# Mutating a nanobody against a DUF5615 domain-containing protein

The target is a DUF5615 domain-containing protein from Bacteroidota.

Target sequence: MKILLDENLPKQLKIDFGTDYYVKTVRDMDWLGKKNGELLGLIVFNGFDYFITIDKNLRHQQNLDRIELKIFLLLAVNNRRESLQVLVDKIKNKIKEGNLQKINEIS

Starting nanobody (VHH), numbered sequentially along the chain: QVQLQESGGGLVQAGGSLRLSCAASGSTESILIMGWYRQAPGKEREFVAAILSSGSLDYADSVKGRFTISRDNAKNTVYLQMNSLKPEDTAVYYCAVLRDDGNFEMYWGQGTQVTVSS

A model of the two together, with the target as the first chain:
Amino acid sequence: MKILLDENLPKQLKIDFGTDYYVKTVRDMDWLGKKNGELLGLIVFNGFDYFITIDKNLRHQQNLDRIELKIFLLLAVNNRRESLQVLVDKIKNKIKEGNLQKINEIS
Amino acid sequence: QVQLQESGGGLVQAGGSLRLSCAASGSTESILIMGWYRQAPGKEREFVAAILSSGSLDYADSVKGRFTISRDNAKNTVYLQMNSLKPEDTAVYYCAVLRDDGNFEMYWGQGTQVTVSS
Repeated sequence: MKILLDENLPKQLKIDFGTDYYVKTVRDMDWLGKKNGELLGLIVFNGFDYFITIDKNLRHQQNLDRIELKIFLLLAVNNRRESLQVLVDKIKNKIKEGNLQKINEIS
Repeated sequence: QVQLQESGGGLVQAGGSLRLSCAASGSTESILIMGWYRQAPGKEREFVAAILSSGSLDYADSVKGRFTISRDNAKNTVYLQMNSLKPEDTAVYYCAVLRDDGNFEMYWGQGTQVTVSS
């Protein structure tokens, strides 16, 4: 399973996912500054299954309905690792449960 | 519908160069990304390089500095210049195209063999 972390997330979250997931950041992929349509195209072209973000505006993107990608929107008090790492286990459990929505809010 | 035709594969000694081509035909107006994947025997298909309709480029880490992707818009043709080839570059190389005409649709070529001998 391939996971892309949005640029606003601490890169150390990759460690919190463990070795069962292939995890890359937008910076790892050299995709900083891509516009949303370009970013989504690259995500699909590279075969990512999940995109993890704190950007609440992504909920309003109509082009998300057109792709298989599942999105986790993290609802935390800030974007620090200690606040976000507790949500990583919830993401993993949601993936194991199945029946994901297009956008899955995690708090 | 997009049809893809790869060419330019072959046998080359390590340190050598090859240039792959992929011509797209059919419904090419909505192509967002053209690029290349490769698959070595017993391995999963892996991303190599892409060029977006904006001209933006994307490369896998394993090929950065050695491979160059380019596009001829008039011919709807993407090229992969492969320099400083290594035995681990041996694979079937697949042209891949992503259309965005309201839905993302992925198209694959038949593949061309690249063999790098030591």

Every structure and binding change below is a computed prediction rather than a measurement.

## Step 1: L52Y/S56T

In CDR2, L52Y/S56T gives a large predicted loss against the baseline, which is the starting nanobody. Y52 keeps leucine's packing against target E38 and L42 and adds hydrogen bonds to the backbone of G37 and E38. Position 56 switches its hydrogen bond from target K34 to E38. These contacts look reasonable and don't explain the loss.

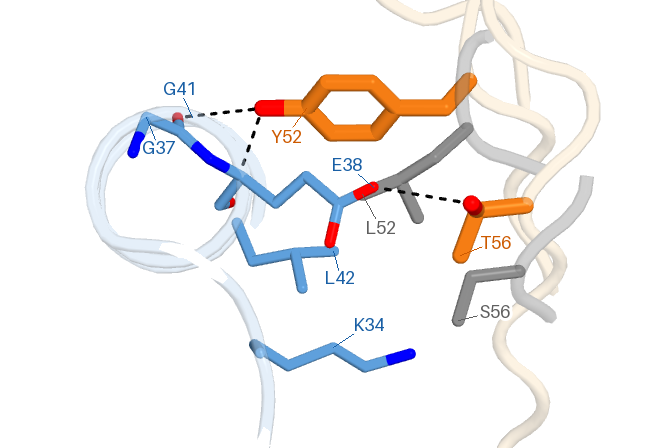
L52Y/S56T beside target K34, G37, E38, G41 and L42, with old side chains gray, new ones orange and target residues blue. Dashes in these pictures mark polar contacts in a single prediction; only those that persist from model to model count as bonds in the text.

## Step 2: L32M/G35H

Predicted affinity decreases sharply with the CDR1 pair L32M/G35H. Originally, L32 only grazes target G37 and G41, and G35 sits at the edge of target F45. The variant has no reliable binding pose. Histidine may need room that glycine left free, but either mutation could be responsible.

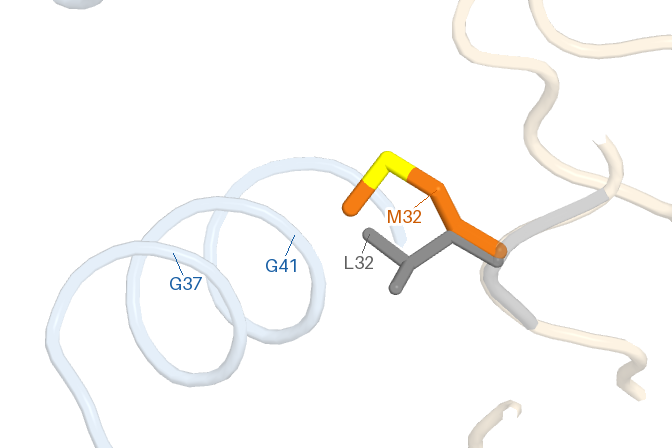
L32M near target G37 and G41, with the variant laid onto the earlier design's pose.

## Step 3: L98Y/M106R

L98Y/M106R, in CDR3, is predicted to be strongly deleterious. In the baseline, L98 rests on target G41 and M106 on target F45, while the variant cannot be placed with confidence. Tyrosine could crowd the close approach that a helical glycine allows, and arginine would bring a charge to a nonpolar patch.

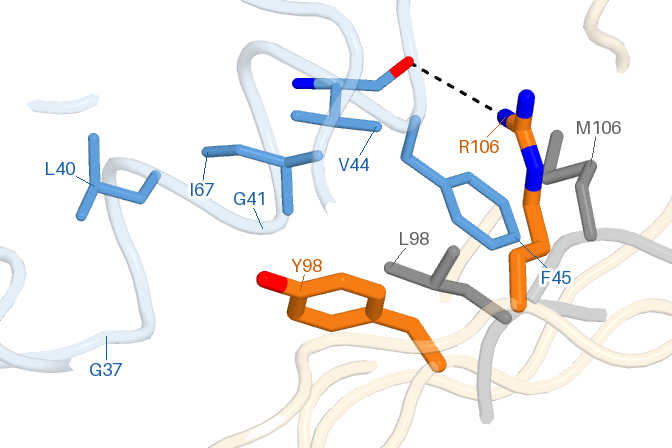
L98Y/M106R with target G37, L40, G41, V44, F45 and I67.

## Step 4: I33N/S56Y/L57F/N103A

I33N/S56Y/L57F/N103A comes out behind in the prediction. In CDR1, I33 covers target G41, L42 and F45; asparagine retains the F45 packing and hydrogen-bonds to the G41 backbone, but leaves L42. Y56 trades serine's bond to target K34 for one to W31 and lies against W31, K34 and L42, while binder D58 loses its hold on W31. F57 and A103 make little or no contact.

In CDR3, E105 replaces D100 as the salt-bridge partner of target R66, and F104 reaches target N63. Reduced nonpolar coverage at position 33 is one plausible cost, though no mutation is isolated.

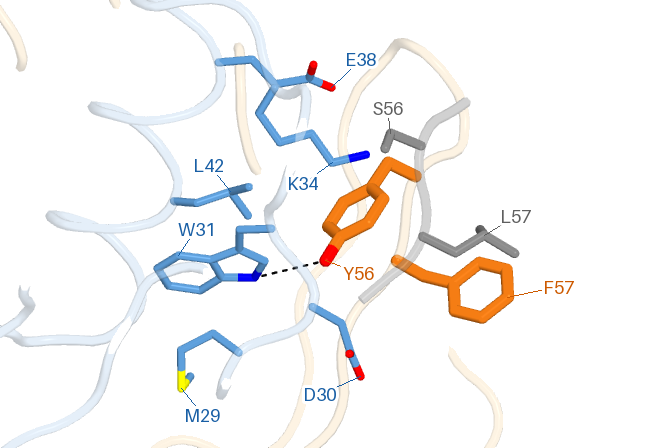
S56Y/L57F near target M29, D30, W31, K34, E38 and L42.

## Step 5: G102S

G102S is predicted to be neutral, so the baseline stays. Glycine's backbone hydrogen bond to target R66 disappears, as does the salt bridge from binder D100, and serine merely brushes target N63 and R66. This particular way of holding R66 therefore seems dispensable.

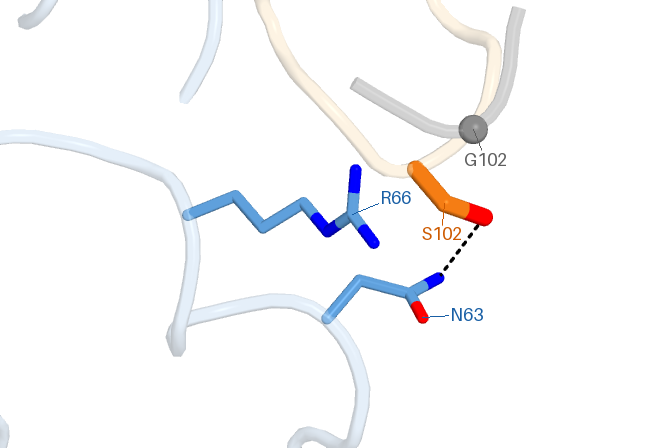
G102S next to target N63 and R66.

## Step 6: I33F/S54V

I33F/S54V is expected to reduce affinity greatly, and no dependable pose emerges. Phenylalanine may be too large for isoleucine's place against target G41, L42 and F45. In CDR2, valine also lacks the hydroxyl that lets S54 hydrogen-bond to target E38.

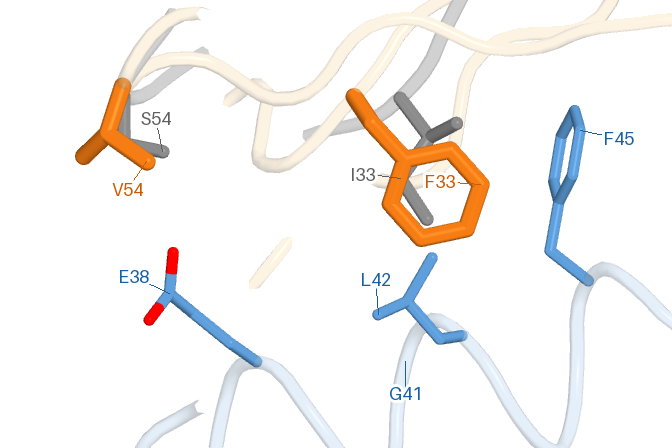
I33F/S54V with target E38, G41, L42 and F45.

## Step 7: L32H/L52W

L32H/L52W produces a large predicted loss. The baseline's L32 is peripheral, whereas L52 fits against target E38 and L42. With the new pose uncertain, crowding by tryptophan is only a guess, although tyrosine at 52 also appears in a strongly disfavored variant.

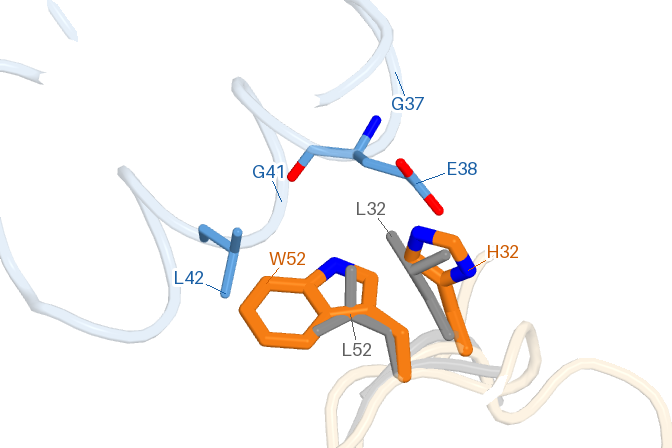
L32H/L52W near target G37, E38, G41 and L42, with the variant superimposed on the earlier design's pose.

## Step 8: I33F/N103S

With I33F/N103S, predicted affinity decreases steeply. Again the variant has no trustworthy pose. Since N103 hardly reaches target R66, and I33F is shared with step 6, suspicion falls on the aromatic ring crowding the target helix around G41. I33F is never tested alone, so this remains an inference.

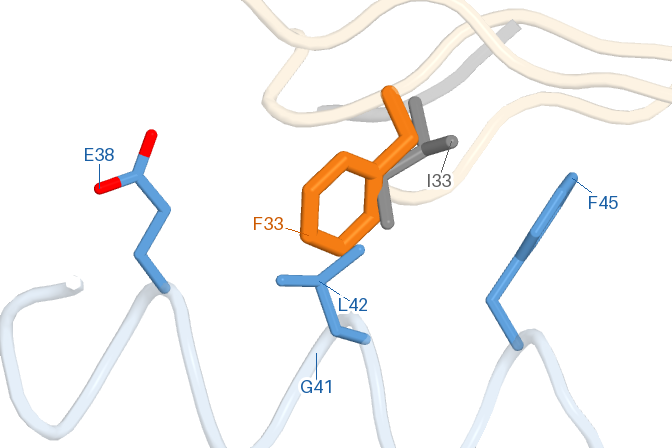
I33F beside target E38, G41, L42 and F45.

## Step 9: L32Y/S54R/L98I/G102A

L32Y/S54R/L98I/G102A falls far behind in the prediction. The mutations enlarge a residue near target G37, replace the hydroxyl bonded to target E38, reshape the side chain on target G41 and add a methyl group near target R66. Arginine could in principle pair with E38, but without a credible pose the effects cannot be separated. The starting nanobody remains the baseline.

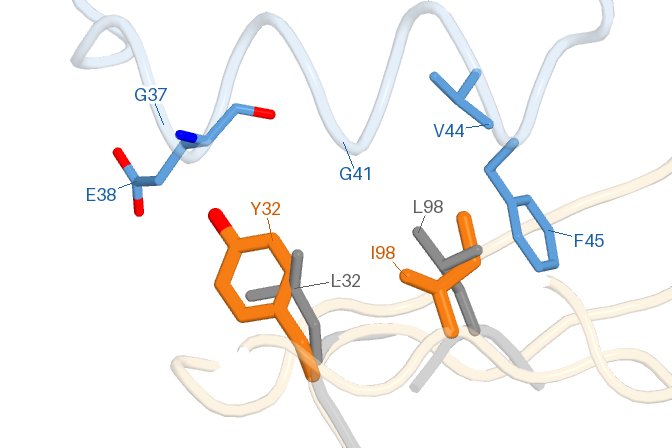
L32Y/L98I with target G37, E38, G41, V44 and F45.

## Step 10: M106F

M106F gives a predicted gain and becomes the baseline. Methionine packs against target F45, and phenylalanine covers both V44 and F45. A broad, rigid ring probably suits this nonpolar stretch of helix better than a flexible chain does.

Other contacts shift too. Binder F104 gains a backbone-to-backbone hydrogen bond with target N63 and packs against L64, and binder D58 bonds to target N46. The salt bridge between binder D100 and target R66 is lost, again suggesting it is optional.

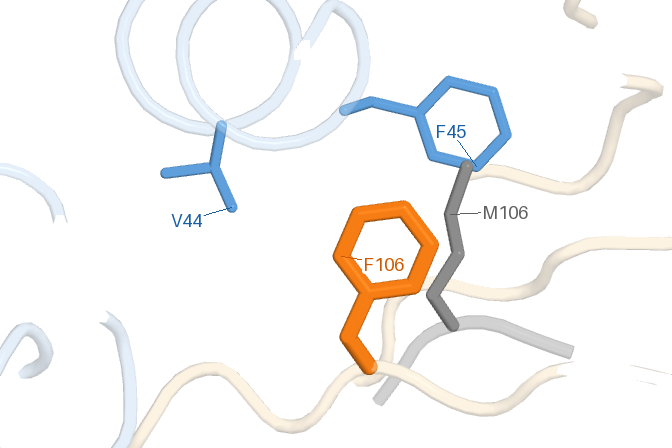
M106F against target V44 and F45.

## Step 11: S30D/F104M

S30D/F104M leaves predicted affinity essentially unchanged and is not kept. Position 30, in CDR1, has no consistent target contact either way. F104 spreads over target L40, G41, V44, N63, L64 and I67, while methionine keeps the L40 and I67 packing and the backbone bond to N63. The ring's wider coverage apparently isn't required.

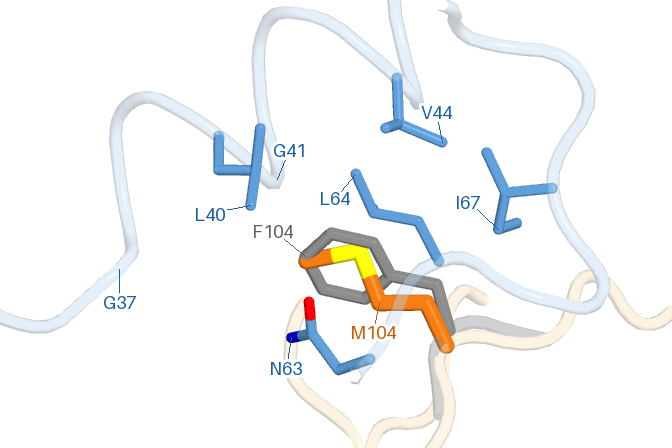
F104M among target G37, L40, G41, V44, N63, L64 and I67.

## Step 12: A96V/E105L

The CDR3 pair A96V/E105L is expected to enhance affinity, and both mutations enter the baseline. Position 96 still touches target F45, where valine may fill the space more fully. L105 gives up glutamate's salt bridge with target R66 but still lies against that residue. Binder F106 now reaches target I67, while binder L98 slips off target V44. Better nonpolar packing could explain the gain, but neither mutation can take sole credit.

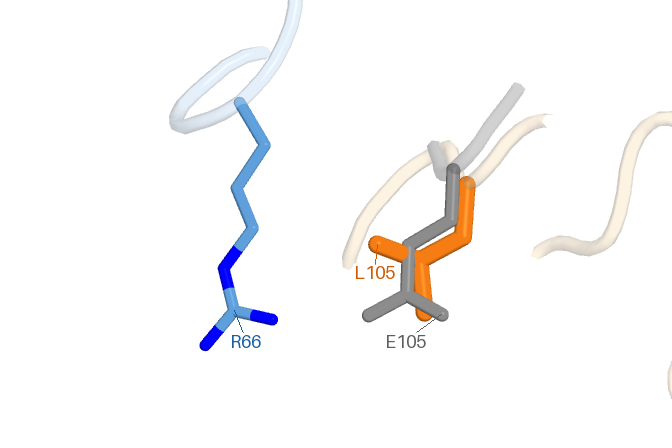
E105L beside target R66.

## Step 13: F106L

F106L is predicted to be strongly deleterious. Phenylalanine spans target V44, F45 and I67, and leucine holds only F45. Hydrogen bonds from binder D100 and the F104 backbone to target N63 vanish, along with the one from binder D58 to target N46. In this background, the ring seems to help seat the surrounding interface.

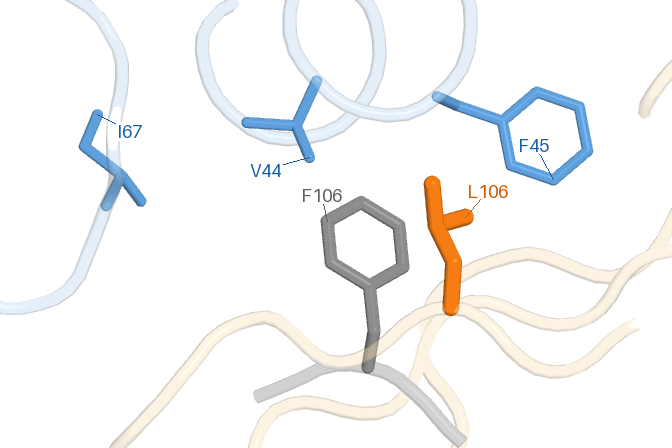
F106L with target V44, F45 and I67.

## Step 14: D100W

D100W brings a large predicted loss. Aspartate hydrogen-bonds to target N63, whereas tryptophan just leans against it. The backbone bond between binder F104 and N63 also goes, and new packing of binder N103 on target R66 doesn't compensate. The bulky ring probably disturbs how CDR3 meets this polar loop.

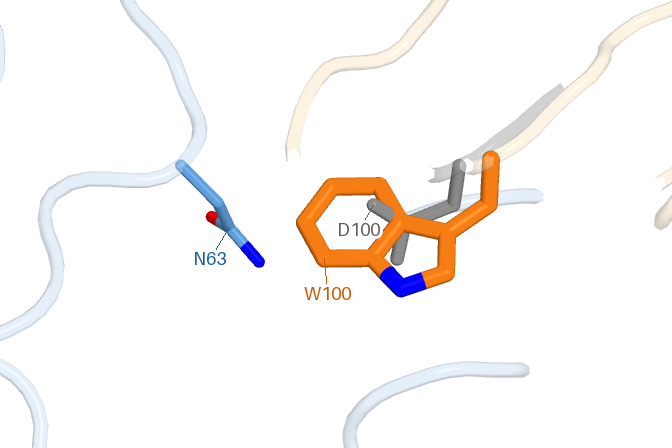
D100W next to target N63.

## Step 15: R99S/N103Q/F104M/L105E

Predicted affinity increases with R99S/N103Q/F104M/L105E, which becomes the baseline. N103 only skims the target loop, but the longer glutamine hydrogen-bonds to the backbone of Q62 and D65, makes a further bond to D65, and packs against N63 and D65. Restoring E105 brings back the salt bridge with target R66.

M104 contacts target L40, V44 and I67 and keeps the backbone bond to N63, while binder L98 regains target V44. Position 99 stays out of steady contact. Glutamine's reach is an attractive explanation, but the gain belongs to the whole set.

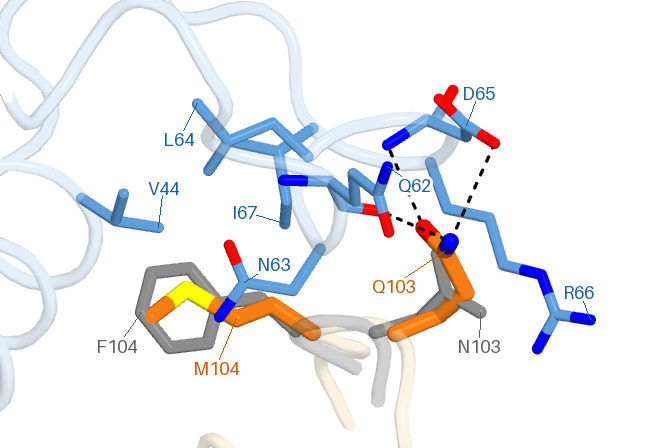
N103Q/F104M with target V44, Q62, N63, L64, D65, R66 and I67.

## Step 16: S56G

S56G comes out level in the prediction and is not carried forward. Removing the hydroxyl removes the hydrogen bond to target K34, leaving only a glancing contact. That bond may be worth little because water can satisfy the same polar groups.

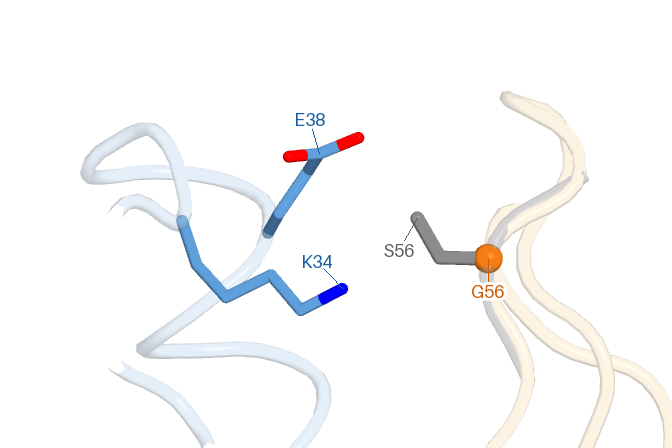
S56G near target K34 and E38.

## Step 17: S53W/V96A/D100H/M104L

S53W/V96A/D100H/M104L is expected to reduce affinity substantially. In CDR2, W53 adds bulk but scarcely reaches target E38. A96 still touches target F45, and H100 keeps a hydrogen bond to target N63 while also packing against it.

L104 retains the N63 backbone bond and contacts target N63 and I67, but abandons L40 and V44. Binder Q103 loses a bond to target D65 and binder F106 leaves target I67, though binder E105 adds packing on target R66. Thinner nonpolar packing is a plausible cause, with no single mutation isolated.

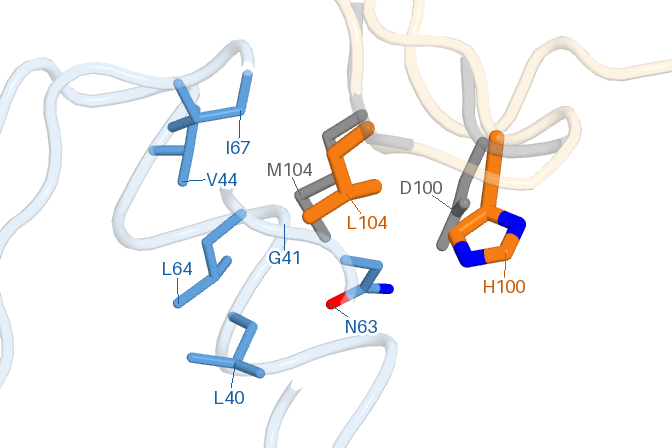
D100H/M104L with target L40, G41, V44, N63, L64 and I67.

## Step 18: A50S/S54G/D58F/F106L

A50S/S54G/D58F/F106L is predicted to be neutral, so the baseline holds. In CDR2, S50 still contacts target F45, G54 loses the bond to target E38, and F58 exchanges hydrogen bonds to target W31 and N46 for packing across W31, K34 and L42. L106 keeps target V44 and F45 but not I67. Binder F47 leaves target N46, and binder L98 leaves V44 and F45.

The cost of F106L evidently depends on context. Leucine holds V44 here, unlike in step 13, and F58 or the revised CDR3 may compensate.

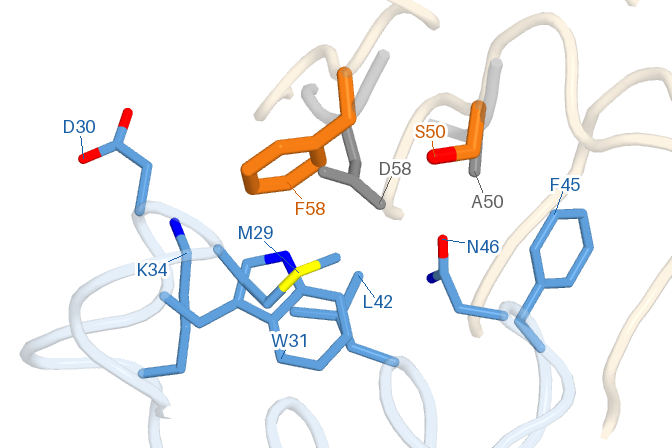
A50S/D58F with target M29, D30, W31, K34, L42, F45 and N46.

## What the predictions favor

The best design comes from step 15 and carries A96V/R99S/N103Q/F104M/M106F relative to the start. It has a confidently modelled interface and a large predicted gain overall.

Final sequence: QVQLQESGGGLVQAGGSLRLSCAASGSTESILIMGWYRQAPGKEREFVAAILSSGSLDYADSVKGRFTISRDNAKNTVYLQMNSLKPEDTAVYYCVVLSDDGQMEFYWGQGTQVTVSS

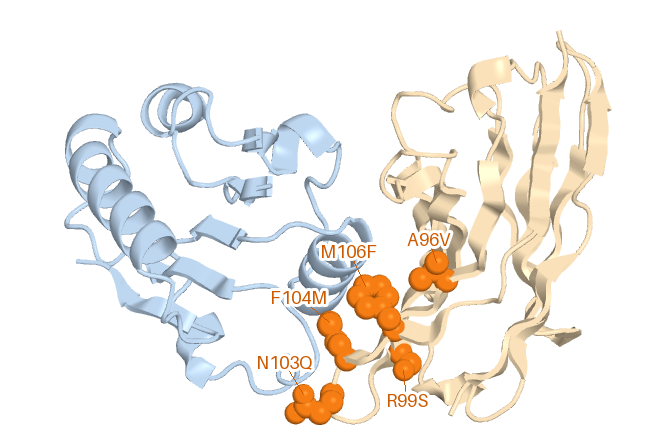
The final complex, with the target pale blue, the binder pale orange and side chains that differ from the start as orange spheres.

The predictions favor close nonpolar packing on the target helix around G41, L42, V44 and F45. Binder I33, A50, V96, L98 and F106 surround target F45, together with framework F47 and Y37, which also hydrogen-bonds to its backbone. Phenylalanine at 106 has the clearest individual support, although leucine is tolerated in one combination. Methionine or phenylalanine at 104 links target L40 and V44 to I67.

Along the target's Q62 to R66 loop, the favored design uses polar groups: D100 and the backbone of 104 for N63, and Q103 for Q62 and D65. Binder E105 pairs with target R66, but that salt bridge appears optional, as does the bond from binder S56 to target K34.

The predictions argue for keeping medium-sized aliphatic residues at binder positions 33, 52 and 98, and avoiding tryptophan at 100. Larger residues at 32 and 35, and arginine at 106, also deserve caution. Except for D100W, these warnings rest on combined mutations.